Q: A phenylalanine sits in a loop of this target, an N-acetyltransferase from Burkholderiaceae, between a leucine and a histidine. What does the surface around it want from a 63-residue minibinder?

The target is: MATTDRIIDTTPLDVRAQPLIDALIDEYATRYDAYRPDSRASAREELARYPAELFAPPEGAFVLLLRDGETIGGGAFKRYDAQTAELKRIWTRADLRRQGLARRIVEALEQRARRQGYRRVYLTTGFRQPEAWALYDRAGYARLFDASIAPEVLFHLRFGKDLVDPARTSTLADLWAPTPEAALPR

The starting binder is: SELTFIEKFETEKITGTLYREGDTYRAEFEWKTGAEASKPLNFVKNVSQAKLFVENYVEFESR

Predicted starting complex, target first:
């Protein structure tokens, strides 16, 4: 039985993006409620920190995966630096997980980032999202963290991939000292 | 249980304080808003990892 799946380019302000936005807030709140007060408010603040313009060409992108007109997933990237796009907002509907949908979204974003001239992709995911770690491992990303340390200690799990020369992906951890918007003390 | 102070990590938004609690560790956090949290650190292997956790936590909260 065939369904009509398509990936569209749009903005976070598209009404069809609302299920993704709501789900990201709900999942963050559910996964981190035991670790911080007001985790739902924290998720909303994070979303508001990045205005929609950051996720638009020529430096960003925002995509939705639609099935028969319904939003079943999506994702975005923004500029991290002149050669690096940062993935954000990766989500798939929970009942449709393990069907390769997140991988399709990531690949679509990588293609867009490459067409916009980025060499690399970077992302941070949380310590309560092990399915995300498996996704990026299988997608050929390098772990930019010491995997012998418990994820809860690290809090942010950083991944990176070289889109131009995949062989260079293995060296990113040696050369990269990413400085997210909340810099870690040295 | 009694808490023995180890180290404090402070930013403009939050203070995190690391304590030894028996054979393990506990972190206590206080936001400038007045919110508070206390967390046992049963997942760390040593004091160095305990310090790293508290440091990462306060930096995350300071974004």
């Amino acid at each position: 039985m065939a369904t009509t799946d398509r990936i569209i380019d749009t903005t976070p302000l598209d009404v069809r993006a609302q299920p993704l936005i709501d789900a990201l807030i709900d999942e963050y709140a559910t996964r981190y409620d035991a670790y911080r007060p007001d985790s739902r408010a924290s998720a909303r603040e994070e979303l508001a920190r990045y205005p929609a313009e950051l996720f638009a060409p020529p430096e960003g992108a925002f995509v939705l995966l639609l099935r028969d007109g319904e939003t079943i997933g999506g994702g975005a990237f923004k500029r991290y630096d002149a050669q690096t796009a940062e993935l954000k907002r990766i989500w798939t509907r929970a009942d449709l997980r393990r069907q390769g949908l997140a991988r399709r979204i990531v690949e679509a974003l990588e293609q867009r980032a490459r067409r916009q001239g980025y060499r690399r992709v970077y992302l941070t995911t949380g310590f309560r999202q092990p399915e995300a770690w498996a996704l990026y491992d299988r997608a050929g990303y390098a772990r930019l963290f010491d995997a012998s340390i418990a994820p809860e200690v690290l809090f942010h799990l950083r991944f990176g991939k070289d889109l131009v020369d995949p062989a260079r992906t293995s060296t990113l951890a040696d050369l990269w000292a990413p400085t997210p918007e909340a810099a870690l003390p040295r | 249980s009694e808490l023995t102070f180890i180290e404090k990590f402070e930013t403009e938004k939050i203070t995190g304080t690391l304590y030894r609690e028996g054979d393990t560790y506990r972190a206590e956090f206080e936001w400038k808003t007045g919110a508070e949290a206390s967390k046992p650190l049963n997942f760390v292997k040593n004091v160095s990892q305990a310090k790293l956790f508290v440091e990462n936590y306060v930096e995350f909260e300071s974004r």

A: That residue is target Phe155, and swaps in the binder probe its surroundings. All the structures and outcomes here are computed predictions, with no experimental test behind them.

Q: What does p.Ala37Leu do, in the binder's fourth strand?

A: The starting binder has no reliable pose, so the alanine's contacts are unknown. The swap is predicted to strengthen binding greatly, and this mutant becomes the current lead. Leucine rests against target Tyr35 and Pro37, probably giving the strand a hydrophobic foothold beyond alanine's reach.

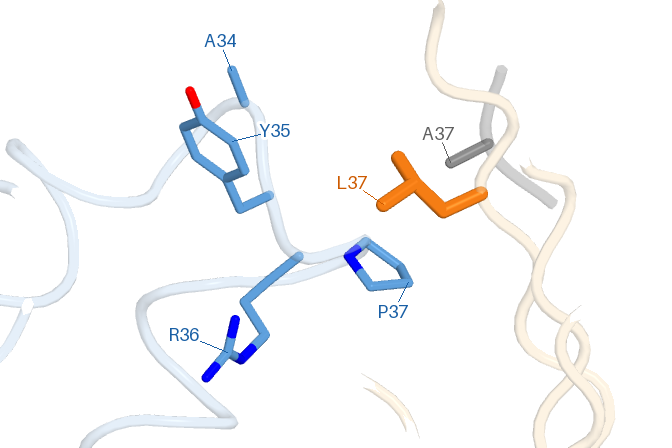
The p.Ala37Leu swap near target Tyr35 and Pro37, with the old side chain gray, the new one orange and target residues blue. Each close-up shows one of several predicted models, with close polar atoms joined by dashes; the description keeps to bonds found in a majority of the models.

Q: And p.Arg63Ile, at the tip of the binder's tail?

A: The arginine forms a salt bridge with target Glu46 and a hydrogen bond to Tyr50, close to the target's positive Arg49 and Lys88. The mutant ranks lower and is dropped. Isoleucine makes only a backbone hydrogen bond to target Arg49, so the lost polar bonds may outweigh any relief from repulsion.

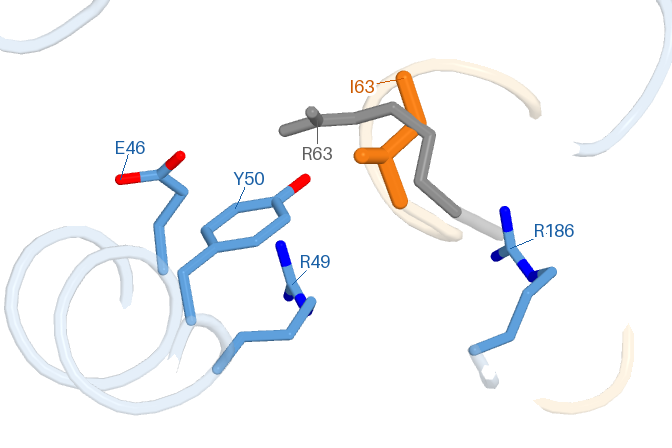
The p.Arg63Ile swap with target Glu46, Arg49 and Tyr50.

Q: What about that swap within p.Glu61Phe + p.Ser62Arg + p.Arg63Ile?

A: Binder Glu61, in the helix, pairs with target Arg36, Ser62 has no stable partner, and Arg63 sits as before. Together the swaps are predicted to improve binding, and all three enter the current lead.

In a shifted pose, Phe61 nestles among target Tyr32, Tyr35, Arg36, Phe127 and Phe155, with a backbone hydrogen bond to Arg36. Binder Arg62 meets target Leu184 near Arg49, and Ile63 lies against target Glu45, Glu46 and Arg49. Filling the aromatic pocket plausibly helps, but this mutant cannot apportion the credit.

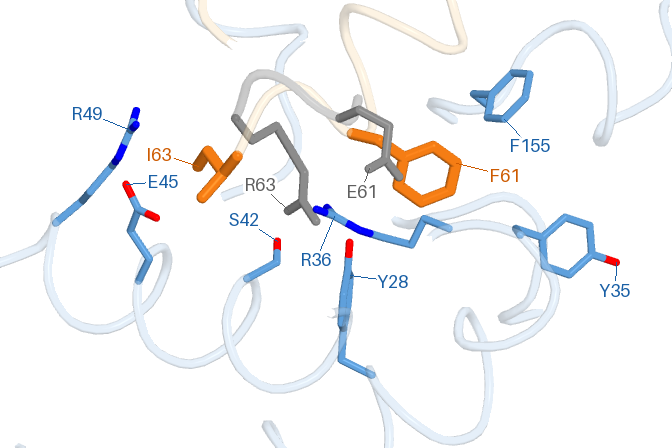
The p.Arg63Ile and p.Glu61Phe swaps near target Tyr35, Arg49 and Phe155, with the old binder laid onto the new pose.

Q: How does p.Phe60Ile fare, next door in the helix?

A: Binder Phe60 touches target Tyr32, Gly126, Phe127, Phe155 and His156. Binding is predicted to weaken sharply. Isoleucine retains only Phe155, suggesting that a short, branched side chain cannot fill the ring's space.

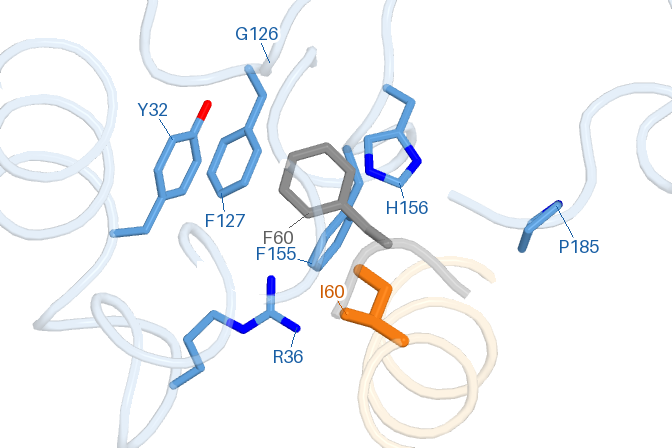
The p.Phe60Ile swap among target Tyr32, Phe127, Phe155 and His156.

Q: What happens in the binder's loops with p.Glu12Tyr + p.Lys13Tyr + p.Arg62His?

A: Glu12 grazes target Arg49, Lys13 forms a salt bridge with target Glu45, and Arg62 leans on target Leu184. This mutant ranks lower. Tyr12 reaches target Arg186, but Tyr13 and His62 make only glancing contacts. Removing two positive charges may hurt, though no swap is isolated.

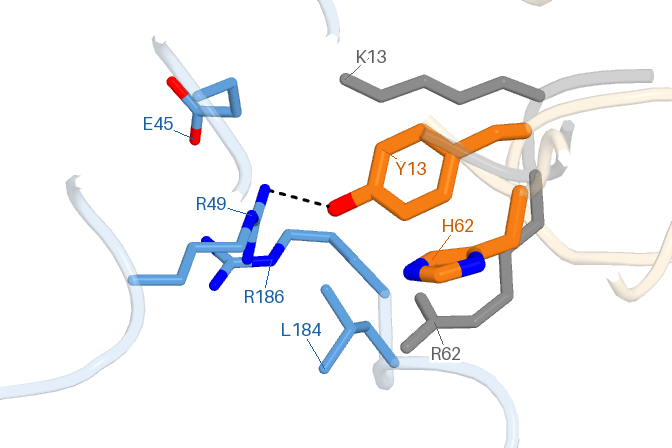
The p.Arg62His and p.Lys13Tyr swaps with target Glu45, Arg49 and Leu184.

Q: And p.Tyr57Arg, in the helix?

A: The tyrosine hydrogen-bonds to the backbone of target Tyr35 and lies against Phe155. The swap is predicted to impair binding severely. Arginine keeps Phe155 but turns to target Glu152, making a salt bridge and a bond to its backbone. The pose moves, and binder Phe53 and Asn56 leave Phe155. The new charge pair apparently cannot replace the original arrangement.

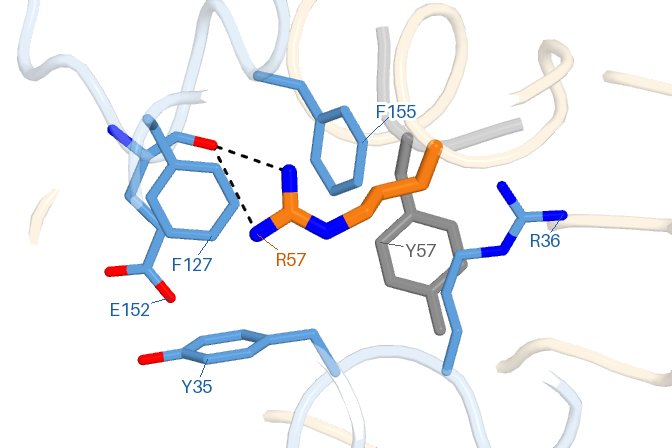
The p.Tyr57Arg swap with target Tyr35, Glu152 and Phe155.

Q: What comes of p.Val44Gly + p.Leu52Phe + p.Phe53Gln?

A: Binder Val44, in a loop, brushes target Val153. In the helix, Leu52 presses on that valine, while Phe53 covers target Glu152, Val153 and Phe155. The mutant ranks far lower and has no dependable pose to inspect. Disrupted hydrophobic packing is a reasonable guess, with no single swap to blame.

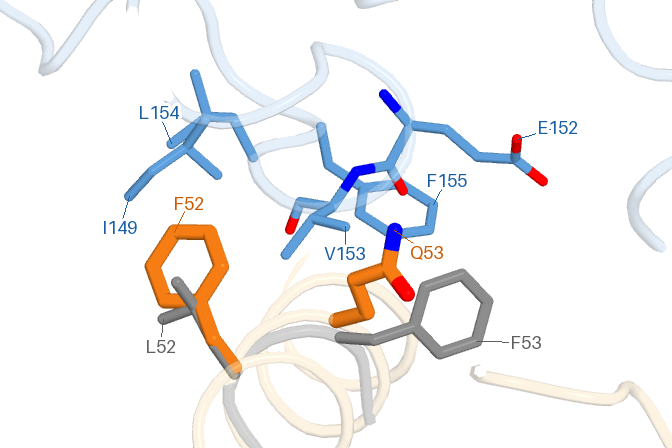
The p.Phe53Gln and p.Leu52Phe swaps near target Val153 and Phe155, with the mutant laid onto the earlier pose.

Q: What about p.Tyr57Val?

A: The current lead's tyrosine still spans target Tyr35 and Phe155. Valine is predicted to weaken binding greatly. It touches Phe155 but loses the bond to the Tyr35 backbone. Arginine loses it too, so this position probably needs tyrosine's ring and hydroxyl to bridge the two.

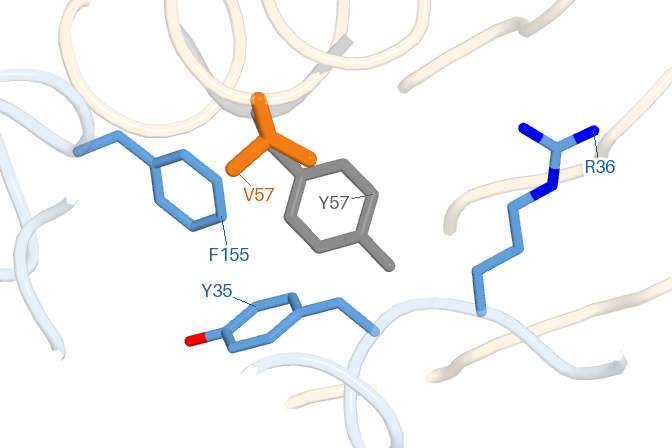
The p.Tyr57Val swap with target Tyr35, Arg36 and Phe155.

Q: How does p.Phe60Tyr compare?

A: Phe60 occupies the pocket running from target Tyr32 to His156. Adding the hydroxyl ranks far lower. Tyrosine keeps only target Phe155 and His156, and binder Phe61 loses target Phe127. The pocket may lack room or a partner for a polar tip.

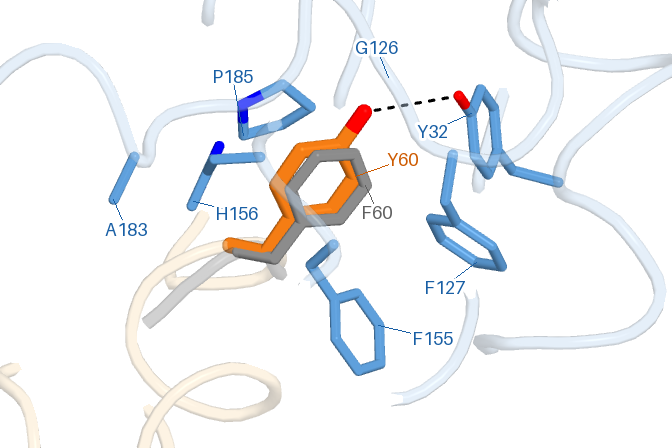
The p.Phe60Tyr swap among target Phe127, Phe155 and His156.

Q: And p.Phe61Met + p.Arg62Tyr + p.Ile63Leu?

A: These binder residues contact, respectively, the target's aromatic pocket, its Leu184, and its helix around Glu46. The combination is predicted to impair binding heavily. The pose shifts, Met61 lacks the contact with target Tyr35 and the backbone bond to Arg36, and the tail only skims the surface. Binder Phe60 also loses contacts, so the whole helix end may sit less snugly.

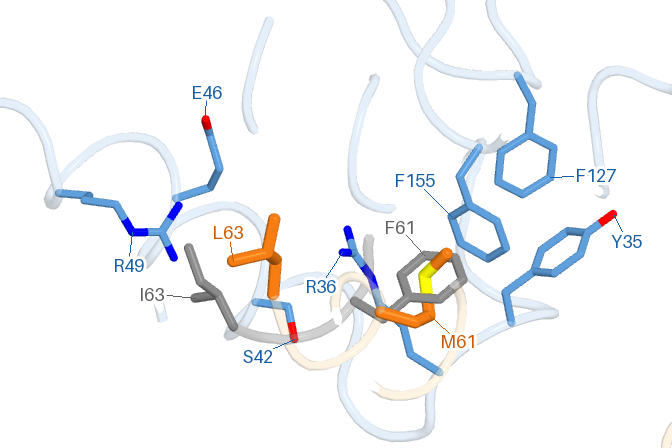
The p.Phe61Met and p.Ile63Leu swaps with target Tyr35, Arg36, Ser42 and Phe155.

Q: What does p.Phe60Leu do?

A: The ring it replaces reaches target Tyr32, Gly126, Phe127, Phe155 and His156. This mutant ranks far lower. In an altered pose, leucine touches target Phe155 and Pro185 and makes a backbone hydrogen bond to Arg36. Taken with isoleucine and tyrosine, this suggests that phenylalanine's exact shape matters beyond hydrophobicity.

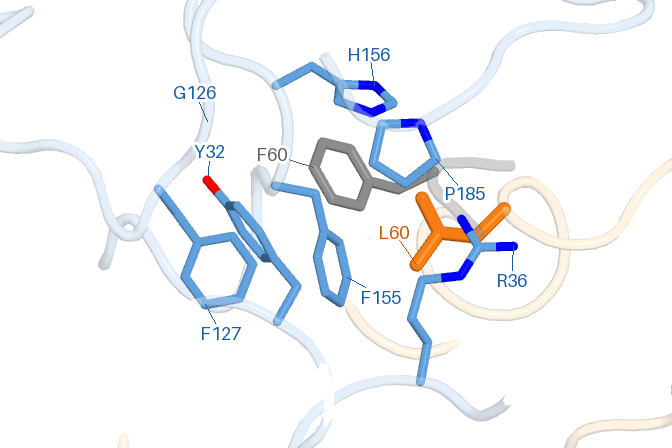
The p.Phe60Leu swap with target Arg36, Phe155 and Pro185.

Q: And p.Lys39Thr, in the fourth strand?

A: Binder Lys39 has no lasting contact in the current lead. Predicted binding is essentially unchanged, and lysine stays. Threonine finds no partner either, which may explain the tolerance.

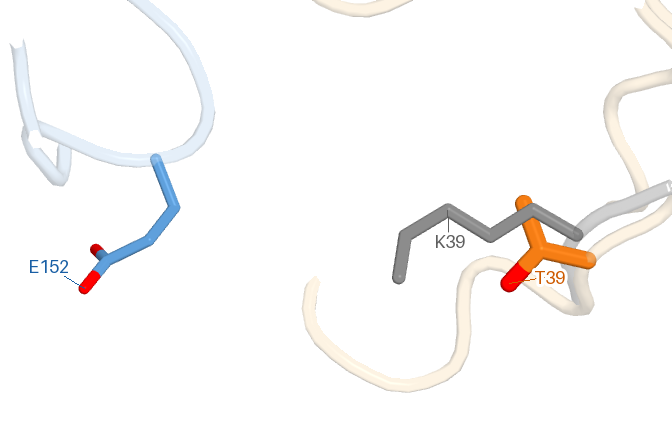
The p.Lys39Thr swap with target Glu152.

Q: What if p.Arg62Ser restores the starting residue?

A: Arg62 lies on target Leu184, near the like-charged Arg49. Reverting is predicted to weaken binding. Serine makes no stable contact, and binder Ile63 loses target Glu45 and Glu46. This isolates a contribution from Arg62, perhaps in positioning the tail.

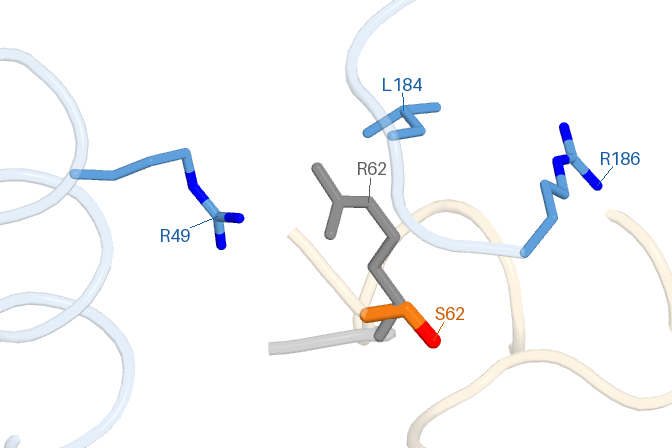
The p.Arg62Ser swap with target Arg49, Leu184 and Arg186.

Q: How about p.Leu52Val + p.Arg62Trp + p.Ile63Tyr?

A: Leu52 meets target Val153, Arg62 meets target Leu184, and Ile63 meets target Glu45, Glu46 and Arg49. The mutant ranks far lower. Val52 keeps its partner, Trp62 hydrogen-bonds to target Ser42, and Tyr63 makes only faint contacts. The pose shifts and binder Phe60 loses target Gly126 and Phe127, possibly because the bulky tail displaces it, though the swaps cannot be separated.

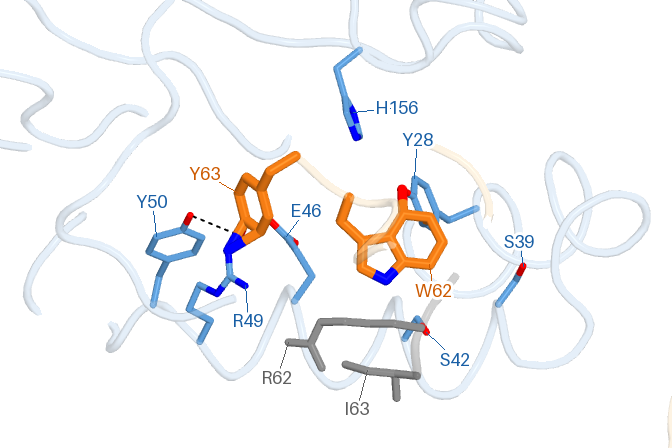
The p.Ile63Tyr and p.Arg62Trp swaps near target Ser42, Glu46 and Arg49, with the old binder laid onto the new pose.

Q: What does p.Asn56Ser do, midway along the helix?

A: The asparagine hydrogen-bonds to the backbone of target Val153 and Leu154 and sits against Leu154 and Phe155. Serine is predicted to impair binding. It retains only the Phe155 contact, probably being too short to reproduce the amide's bonds.

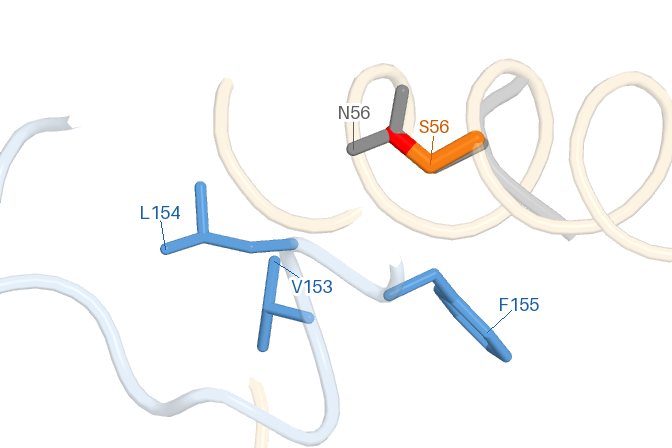
The p.Asn56Ser swap with target Val153, Leu154 and Phe155.

Q: And p.Arg62Lys?

A: The arginine again starts beside target Leu184 and Arg49. The mutant ranks about level, so arginine stays. Lysine has no persistent partner, so contacts do not explain why it outperforms serine. Retaining the positive charge may be enough.

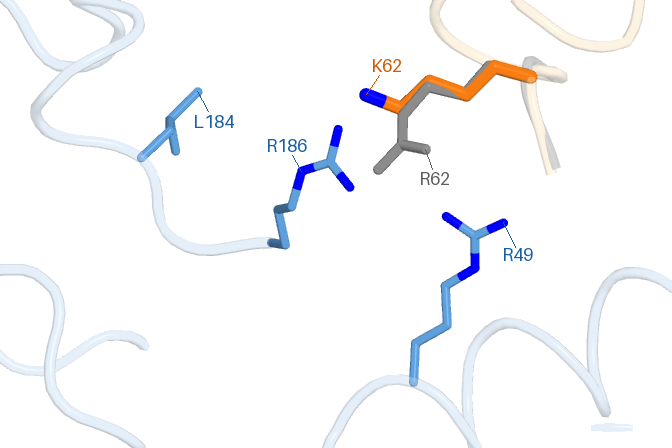
The p.Arg62Lys swap with target Arg49, Leu184 and Arg186.

Q: What about p.Gln49Glu, early in the binder's helix?

A: The glutamine only grazes target Val153. The swap is predicted to strengthen binding and joins the current lead. Glutamate merely brushes target Ile149 and Val153, which does little to explain the gain.

Elsewhere, binder Leu37 and Lys39 regain target Tyr35, and binder Lys45 bonds to the backbone of target Ser148. Binder Lys13 loses its salt bridge, and Phe53 loses target Glu152 and Val153. The benefit may be indirect.

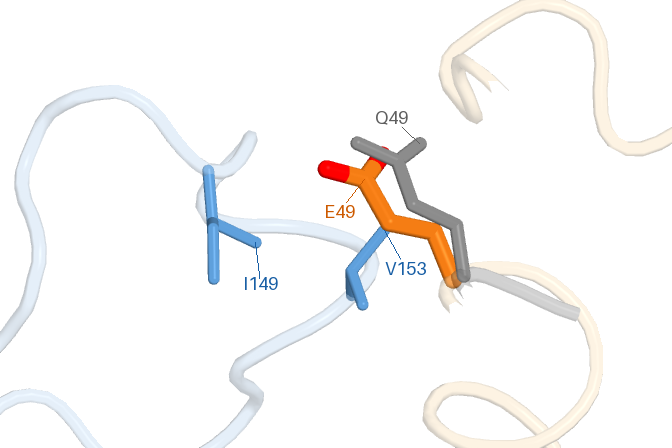
The p.Gln49Glu swap with target Ile149 and Val153.

Q: And p.Asn56Arg?

A: Binder Asn56 still holds the backbone of target Val153 and Leu154. Arginine is predicted to weaken binding drastically, and no reliable pose emerges. With serine apparently too short and arginine probably too long, the site seems to suit a compact amide.

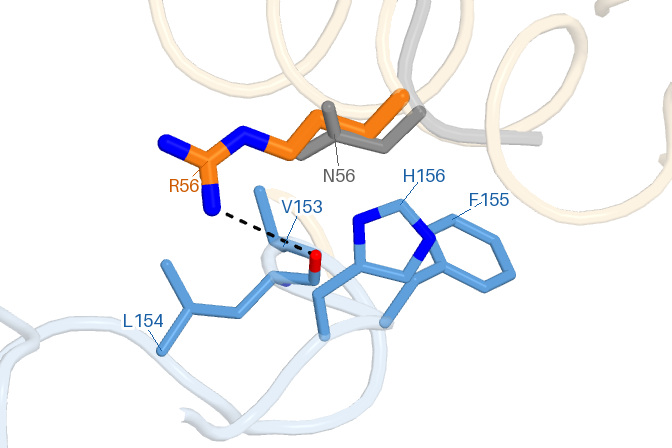
The p.Asn56Arg swap with target Val153, Leu154, Phe155 and His156.

Q: Which design ranks highest overall?

A: The one carrying p.Ala37Leu + p.Gln49Glu + p.Glu61Phe + p.Ser62Arg + p.Arg63Ile. It ranks far higher than the start, and its interface is predicted with confidence.

Its sequence is: SELTFIEKFETEKITGTLYREGDTYRAEFEWKTGAELSKPLNFVKNVSEAKLFVENYVEFFRI

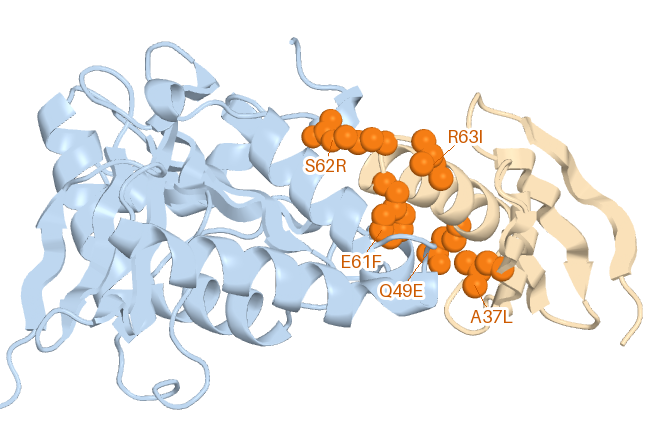
The final complex, with the target pale blue, the binder pale orange and side chains that differ from the start as orange spheres.

Q: So what does this target want from a binder?

A: The predictions favor a helix that surrounds target Phe155. They favor phenylalanine at binder position 60, tyrosine at 57 to reach the backbone of target Tyr35, and asparagine at 56 for the backbone of target Val153 and Leu154. Binder Phe61, Phe53 and Leu52 add hydrophobic packing, although their evidence comes only from combined swaps.

Around that core, the predictions favor leucine at binder position 37 against target Tyr35, glutamate at 49, and a positive side chain at 62, where the final arginine forms salt bridges with target Glu46 and Glu181. They argue against aliphatic residues or an added hydroxyl at 60, against giving up the hydrogen bonds at 56 and 57, and, less certainly, against bulky aromatics in the tail.